Q: What is the target, and where does the binder sit?

A: It is a sulfotransferase, possibly just one domain. A nanobody is modelled against a site built mostly of helices and loops, with both nonpolar and charged side chains. All structures and binding outcomes here are computed, not measured.

Q: The target sequence is: MSSDNSNRIAFLHIPKTAGVSVIDAFVQRLGAESCHAFSSNISEESFKGRRFVSGHVHFGDIQCDAFIFAFVRDPLKQLASHLMWIDHYNQPGYEHELNGFPENIKNEIRMLASVDFSSAKSLDRYFKAIPRDAKIRVIDLQSEMLAFARGSIIEMAPATLAKKAIGNLDRLGFVGLSENLSAEMDTLFDMLNLGPNPVVSQLNSSPSSRKVDITVPNIQRTLRKYVQADLRLYEHVVEKKSNPFGSNRNIFSMLRSFARKYAKT

The starting nanobody, numbered sequentially rather than by an antibody scheme, is: QVQLQESGGGLVQAGGSLRLSCAASGFPIRYYVMGWYRQAPGKEREFVAAIFGTGNAYYADSVKGRFTISRDNAKNTVYLQMNSLKPEDTAVYYCAAGTEILLILVEYWGQGTQVTVSS

Each mutant is compared with the parent, the best design so far. Does the binder swap p.Pro28Ser strengthen or weaken the complex?

A: It is predicted to do neither, so the parent stays. In CDR1, Pro28 rests against target Tyr94, whereas serine only grazes target Glu97. The proline contact seems dispensable.

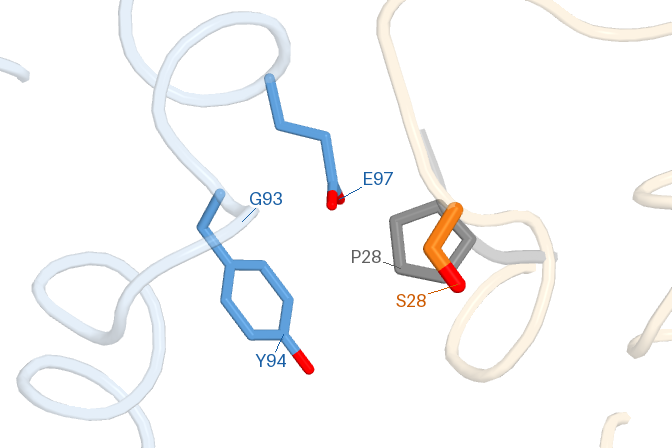
The p.Pro28Ser swap near target Tyr94 and Glu97, with the old side chain gray, the new one orange and target residues blue. Each close-up shows one of several predicted models, with close polar atoms joined by dashes; the discussion ignores those that don't recur across predictions.

Q: Briefly, what is the expected effect of p.Asn56Gln?

A: It is expected to diminish binding and is dropped. Asn56 in CDR2 hydrogen-bonds to target Asp24. The mutant cannot be placed reliably, so it is only an inference that the longer amide fits poorly.

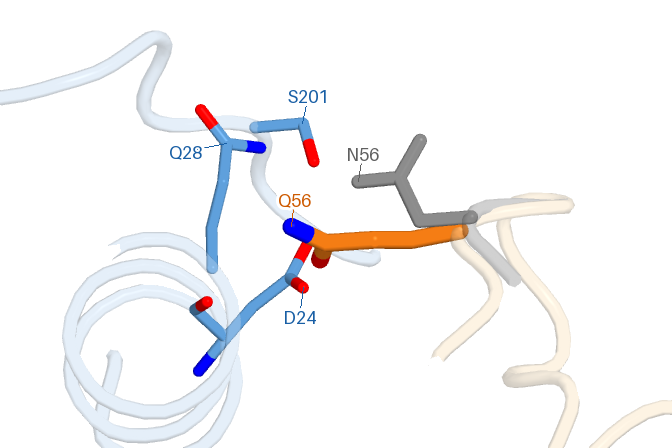
The p.Asn56Gln swap, laid onto the parent's pose, near target Asp24 and Gln28.

Q: Does p.Leu103Asp favour binding or disfavour it?

A: It strongly disfavours predicted binding. Leu103 in CDR3 nestles among target Pro15, His56, Arg137 and Met145, while the aspartate mutant has no dependable pose. Burying a carboxylate there is probably costly, even near an arginine.

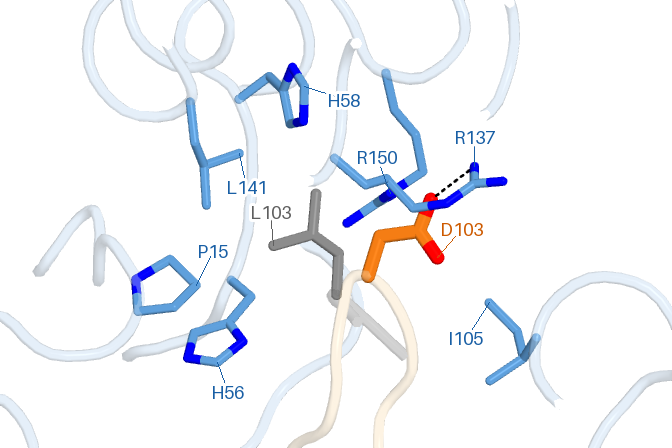
The p.Leu103Asp swap among target Pro15, His56 and Arg137.

Q: Does p.Leu103His weaken binding?

A: Yes, greatly, in the prediction, so Leu103 stays. Again the binder's placement is uncertain. A rigid, polar ring may be a poor substitute for leucine's branched hydrocarbon in this pocket.

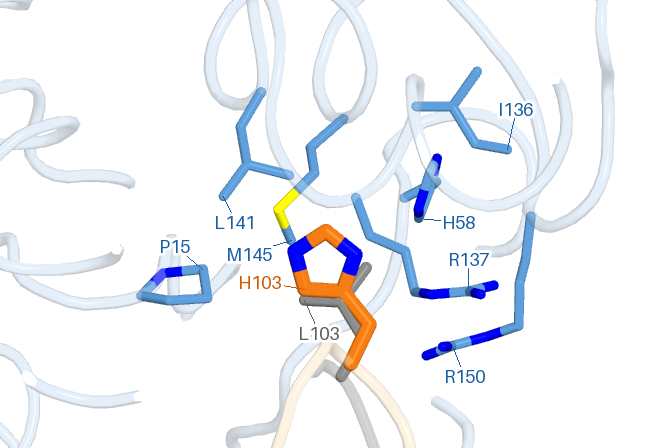
The p.Leu103His swap among target Pro15, Arg137 and Met145.

Q: What is the verdict on p.Glu100Trp: tighter, looser or the same?

A: Much tighter, as modelled, and it becomes the parent. Glu100 in CDR3 touches target Phe38 and His56, hydrogen-bonding to the latter. Tryptophan gives up that bond but spreads over target Phe38, Ser39, Gly55 and His56, keeping the backbone hydrogen bond to target Trp85. Its broad ring probably covers this surface better, with no charge to bury. Elsewhere, binder Ile101 reaches target Ile109, binder Leu103 reaches target Leu141, and binder Tyr108 hydrogen-bonds to target Glu97.

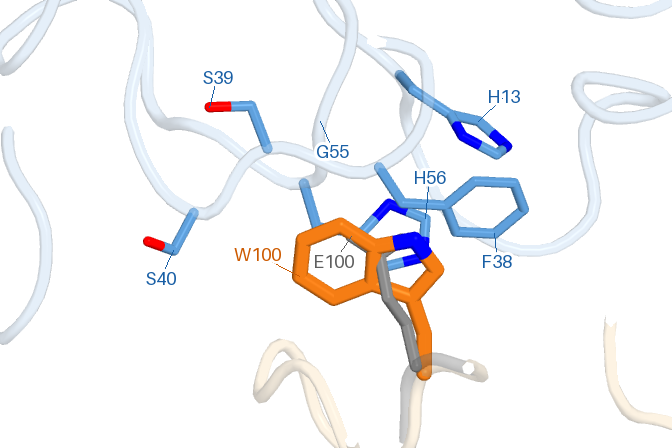
The p.Glu100Trp swap beside target Phe38, Ser39, Gly55 and His56.

Q: Does p.Asn56Tyr with p.Leu103Phe cost any binding?

A: Yes, a large loss is predicted, and neither is kept. Tyr56 lies against target Asp24 and Gln28 without asparagine's hydrogen bond. Phe103 trades target Pro15 for His58, and binder Tyr32, Trp100 and Ile101 shed contacts. The added bulk may unseat the loops, but neither swap can be blamed alone.

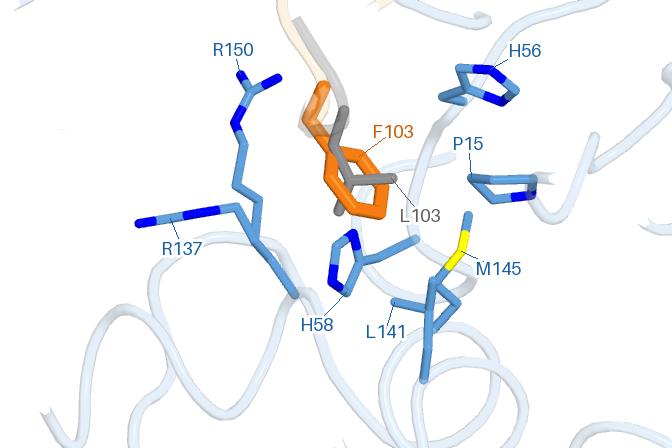
The p.Leu103Phe swap among target Pro15, His56, His58 and Met145.

Q: Does p.Tyr32His strengthen or weaken the complex?

A: It strengthens the modelled complex and is carried forward. Tyr32 in CDR1 both presses against target Glu97 and hydrogen-bonds to it. Histidine keeps just the bond, and binder Val2 gains contact with target His96. The smaller ring may let this edge settle more comfortably.

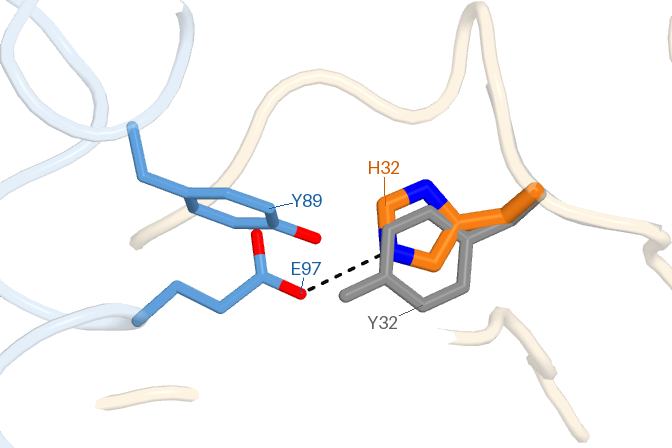
The p.Tyr32His swap near target Tyr89 and Glu97.

Q: In short, what should p.Gly26Arg with p.Trp100Tyr do to binding?

A: Essentially no effect is expected, so the parent stands. Gly26 in CDR1 only skims target Gly93, His96 and Glu97, while arginine leans on His96. Tyr100 retains target Phe38, His56 and Trp85 as partners and hydrogen-bonds to the backbone of target Ser39. Another large aromatic seems acceptable, though the swaps could offset each other.

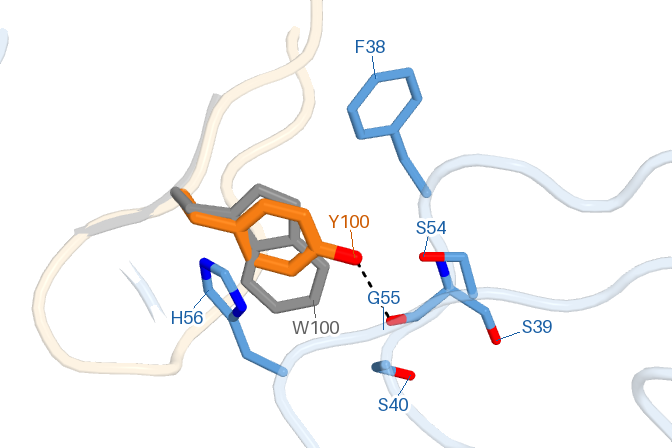
The p.Trp100Tyr swap beside target Phe38, Ser39 and His56.

Q: Does p.Gly53Thr with p.Ile104Leu favour binding or disfavour it?

A: The pair favours predicted binding, and both join the parent. Gly53 in CDR2 has no steady partner, whereas threonine brushes target Val20, and its neighbour Thr54 gains a hydrogen bond to target Asp24. In CDR3, residue 104 shifts from target Ile105 to Pro102. Threonine might steady its loop, but the credit cannot be divided.

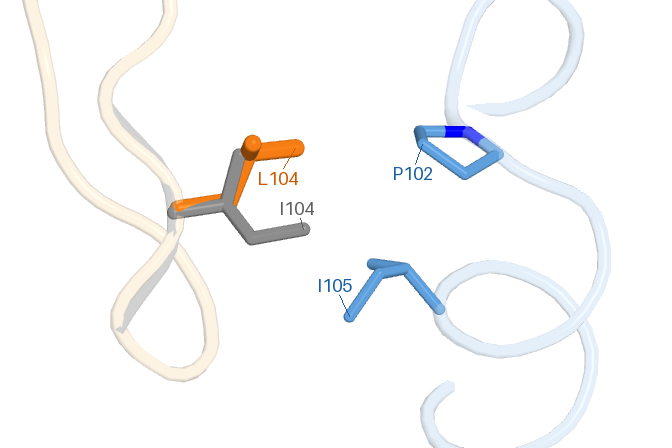
The p.Ile104Leu swap near target Pro102 and Ile105.

Q: Does p.Gly26Phe with p.Leu105Val weaken binding?

A: Yes, it is computed to, so both are dropped. Phe26 rests on target His96, which glycine only skims. Leu105 in CDR3 covers target Phe38 and Ser39, but valine meets Ser40 instead. Binder Trp100 also loses target Ser39 and Gly55 while gaining His13. Shortening residue 105 may disturb that shared patch, although Phe26 could contribute.

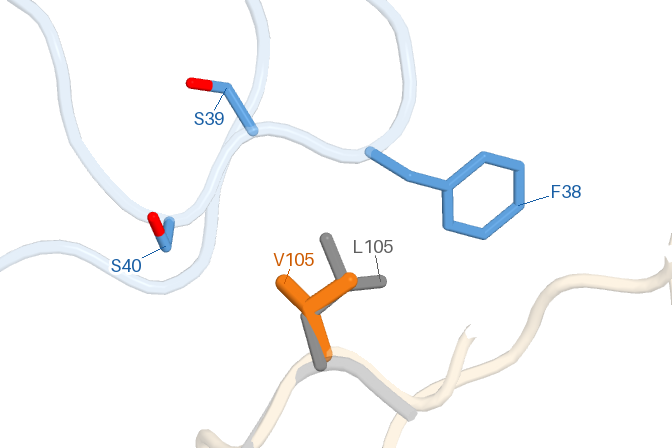
The p.Leu105Val swap beside target Phe38, Ser39 and Ser40.

Q: And p.Gly26His: tighter, looser or the same?

A: About the same, by prediction, so glycine stays. Histidine makes fuller contact with target His96, but that apparently adds little.

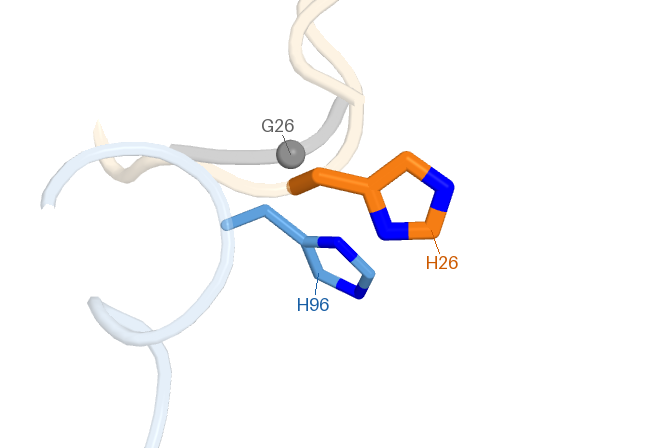
The p.Gly26His swap next to target His96.

Q: Does p.Val33Thr cost anything?

A: Yes, much of the predicted binding, so valine stays. Val33 in CDR1 sits against target Phe38, and the mutant has no trustworthy placement. Threonine is nearly the same shape, with a hydroxyl replacing a methyl, which suggests that polarity is the problem beside this ring.

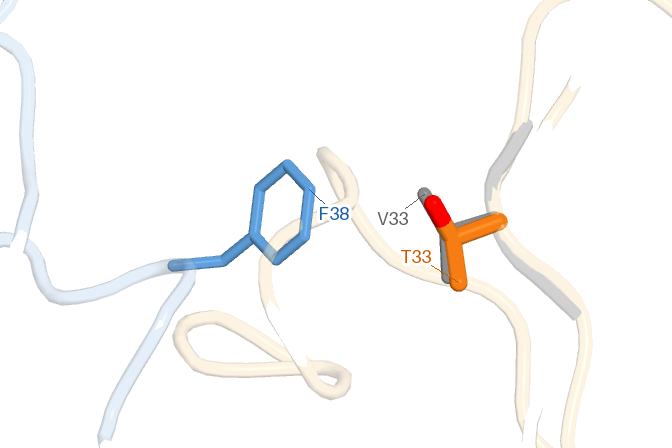
The p.Val33Thr swap, laid onto the parent's pose, beside target Phe38.

Q: Does p.Thr54His with p.Leu104Ile strengthen or weaken the complex?

A: Neither, as modelled, and the parent is unchanged. His54 loses threonine's hydrogen bond, merely grazing target Val20 and Asp24, and binder Phe52 slips off Asp24. Ile104 keeps target Pro102 and adds Ile105. These changes may cancel, or each may matter little.

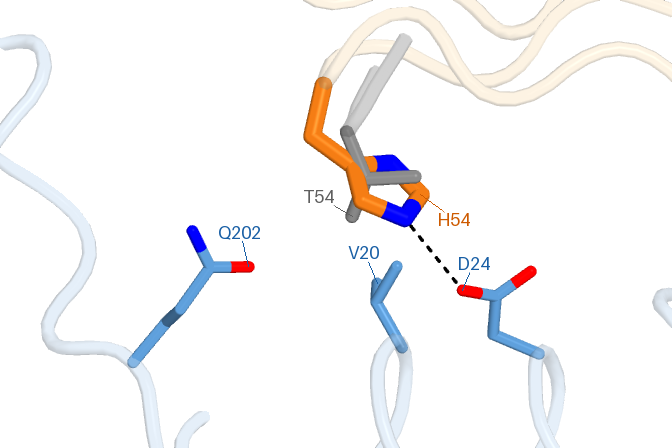
The p.Thr54His swap near target Val20 and Asp24.

Q: What effect is expected from p.Tyr58Trp?

A: It is expected to diminish binding sharply and is not kept. Tyr58 in CDR2 hydrogen-bonds to both the side chain and backbone of target Asp24 and lies along target Val27 and Gln28. The mutant's pose is unresolved, but tryptophan lacks the hydroxyl and may be too wide.

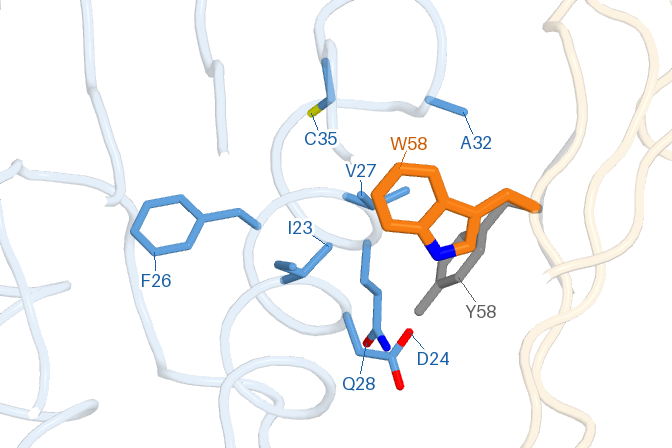
The p.Tyr58Trp swap, laid onto the parent's pose, near target Asp24, Val27 and Gln28.

Q: Does p.Trp100His favour binding or disfavour it?

A: It heavily disfavours computed binding, so Trp100 stays. No reliable pose emerges. Histidine may be too small and polar to cover target Phe38 and His56 as tryptophan or tyrosine does, though the contacts do not explain why glutamate could hold a pose here.

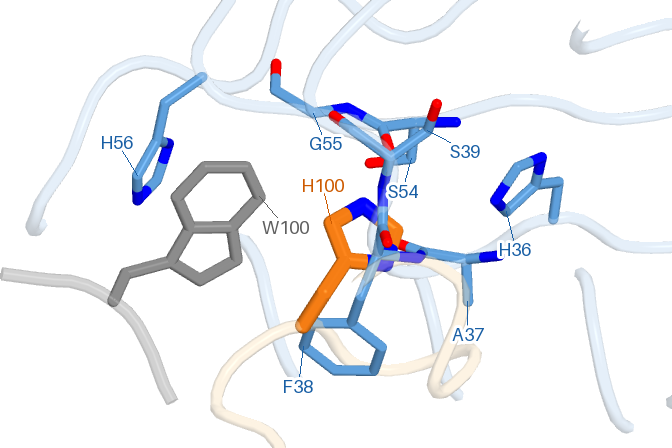
The p.Trp100His swap, laid onto the parent's pose, near target Phe38, Gly55 and His56.

Q: Which design ranks best overall?

A: The one carrying p.Tyr32His, p.Gly53Thr, p.Glu100Trp and p.Ile104Leu. It is predicted to bind far better than the start, with a confidently modelled interface.

Its sequence is: QVQLQESGGGLVQAGGSLRLSCAASGFPIRYHVMGWYRQAPGKEREFVAAIFTTGNAYYADSVKGRFTISRDNAKNTVYLQMNSLKPEDTAVYYCAAGTWILLLLVEYWGQGTQVTVSS

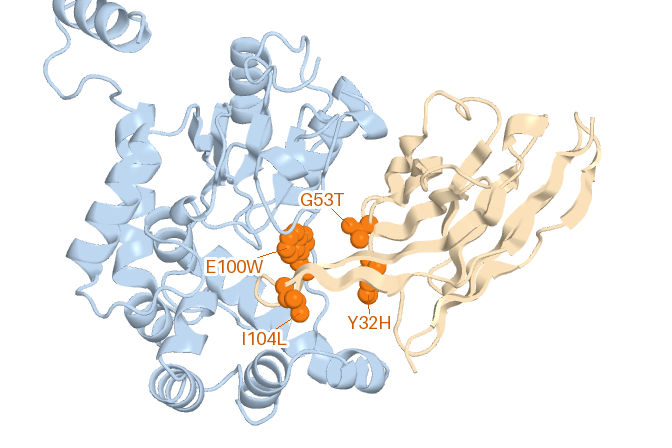
The whole complex, with the target pale blue, the binder pale orange and side chains that differ from the start as orange spheres.

Q: What does this target want from a binder?

A: The predictions favour a hydrophobic CDR3. Position 100 does best with a large aromatic over target Phe38 and His56: tryptophan, or possibly tyrosine. Binder Val33 and probably Leu105 supply useful nonpolar contact with the same Phe38, while Leu103 suits the pocket by target Pro15 and Met145. Binder Ile101 and Leu102 meet target Ile86 and Ile105, though no mutant tests them.

Around that core, they favour well-fitted hydrogen bonds: binder Asn56 and Tyr58 to target Asp24, and binder His32 to target Glu97. Binder Thr53 and Leu104 help as a pair, while positions 26 and 28 seem to offer little.

They argue against polar side chains at 33 and 103, histidine at 100, glutamine at 56 and tryptophan at 58. They also disfavour combining Tyr56 with Phe103, or Phe26 with Val105.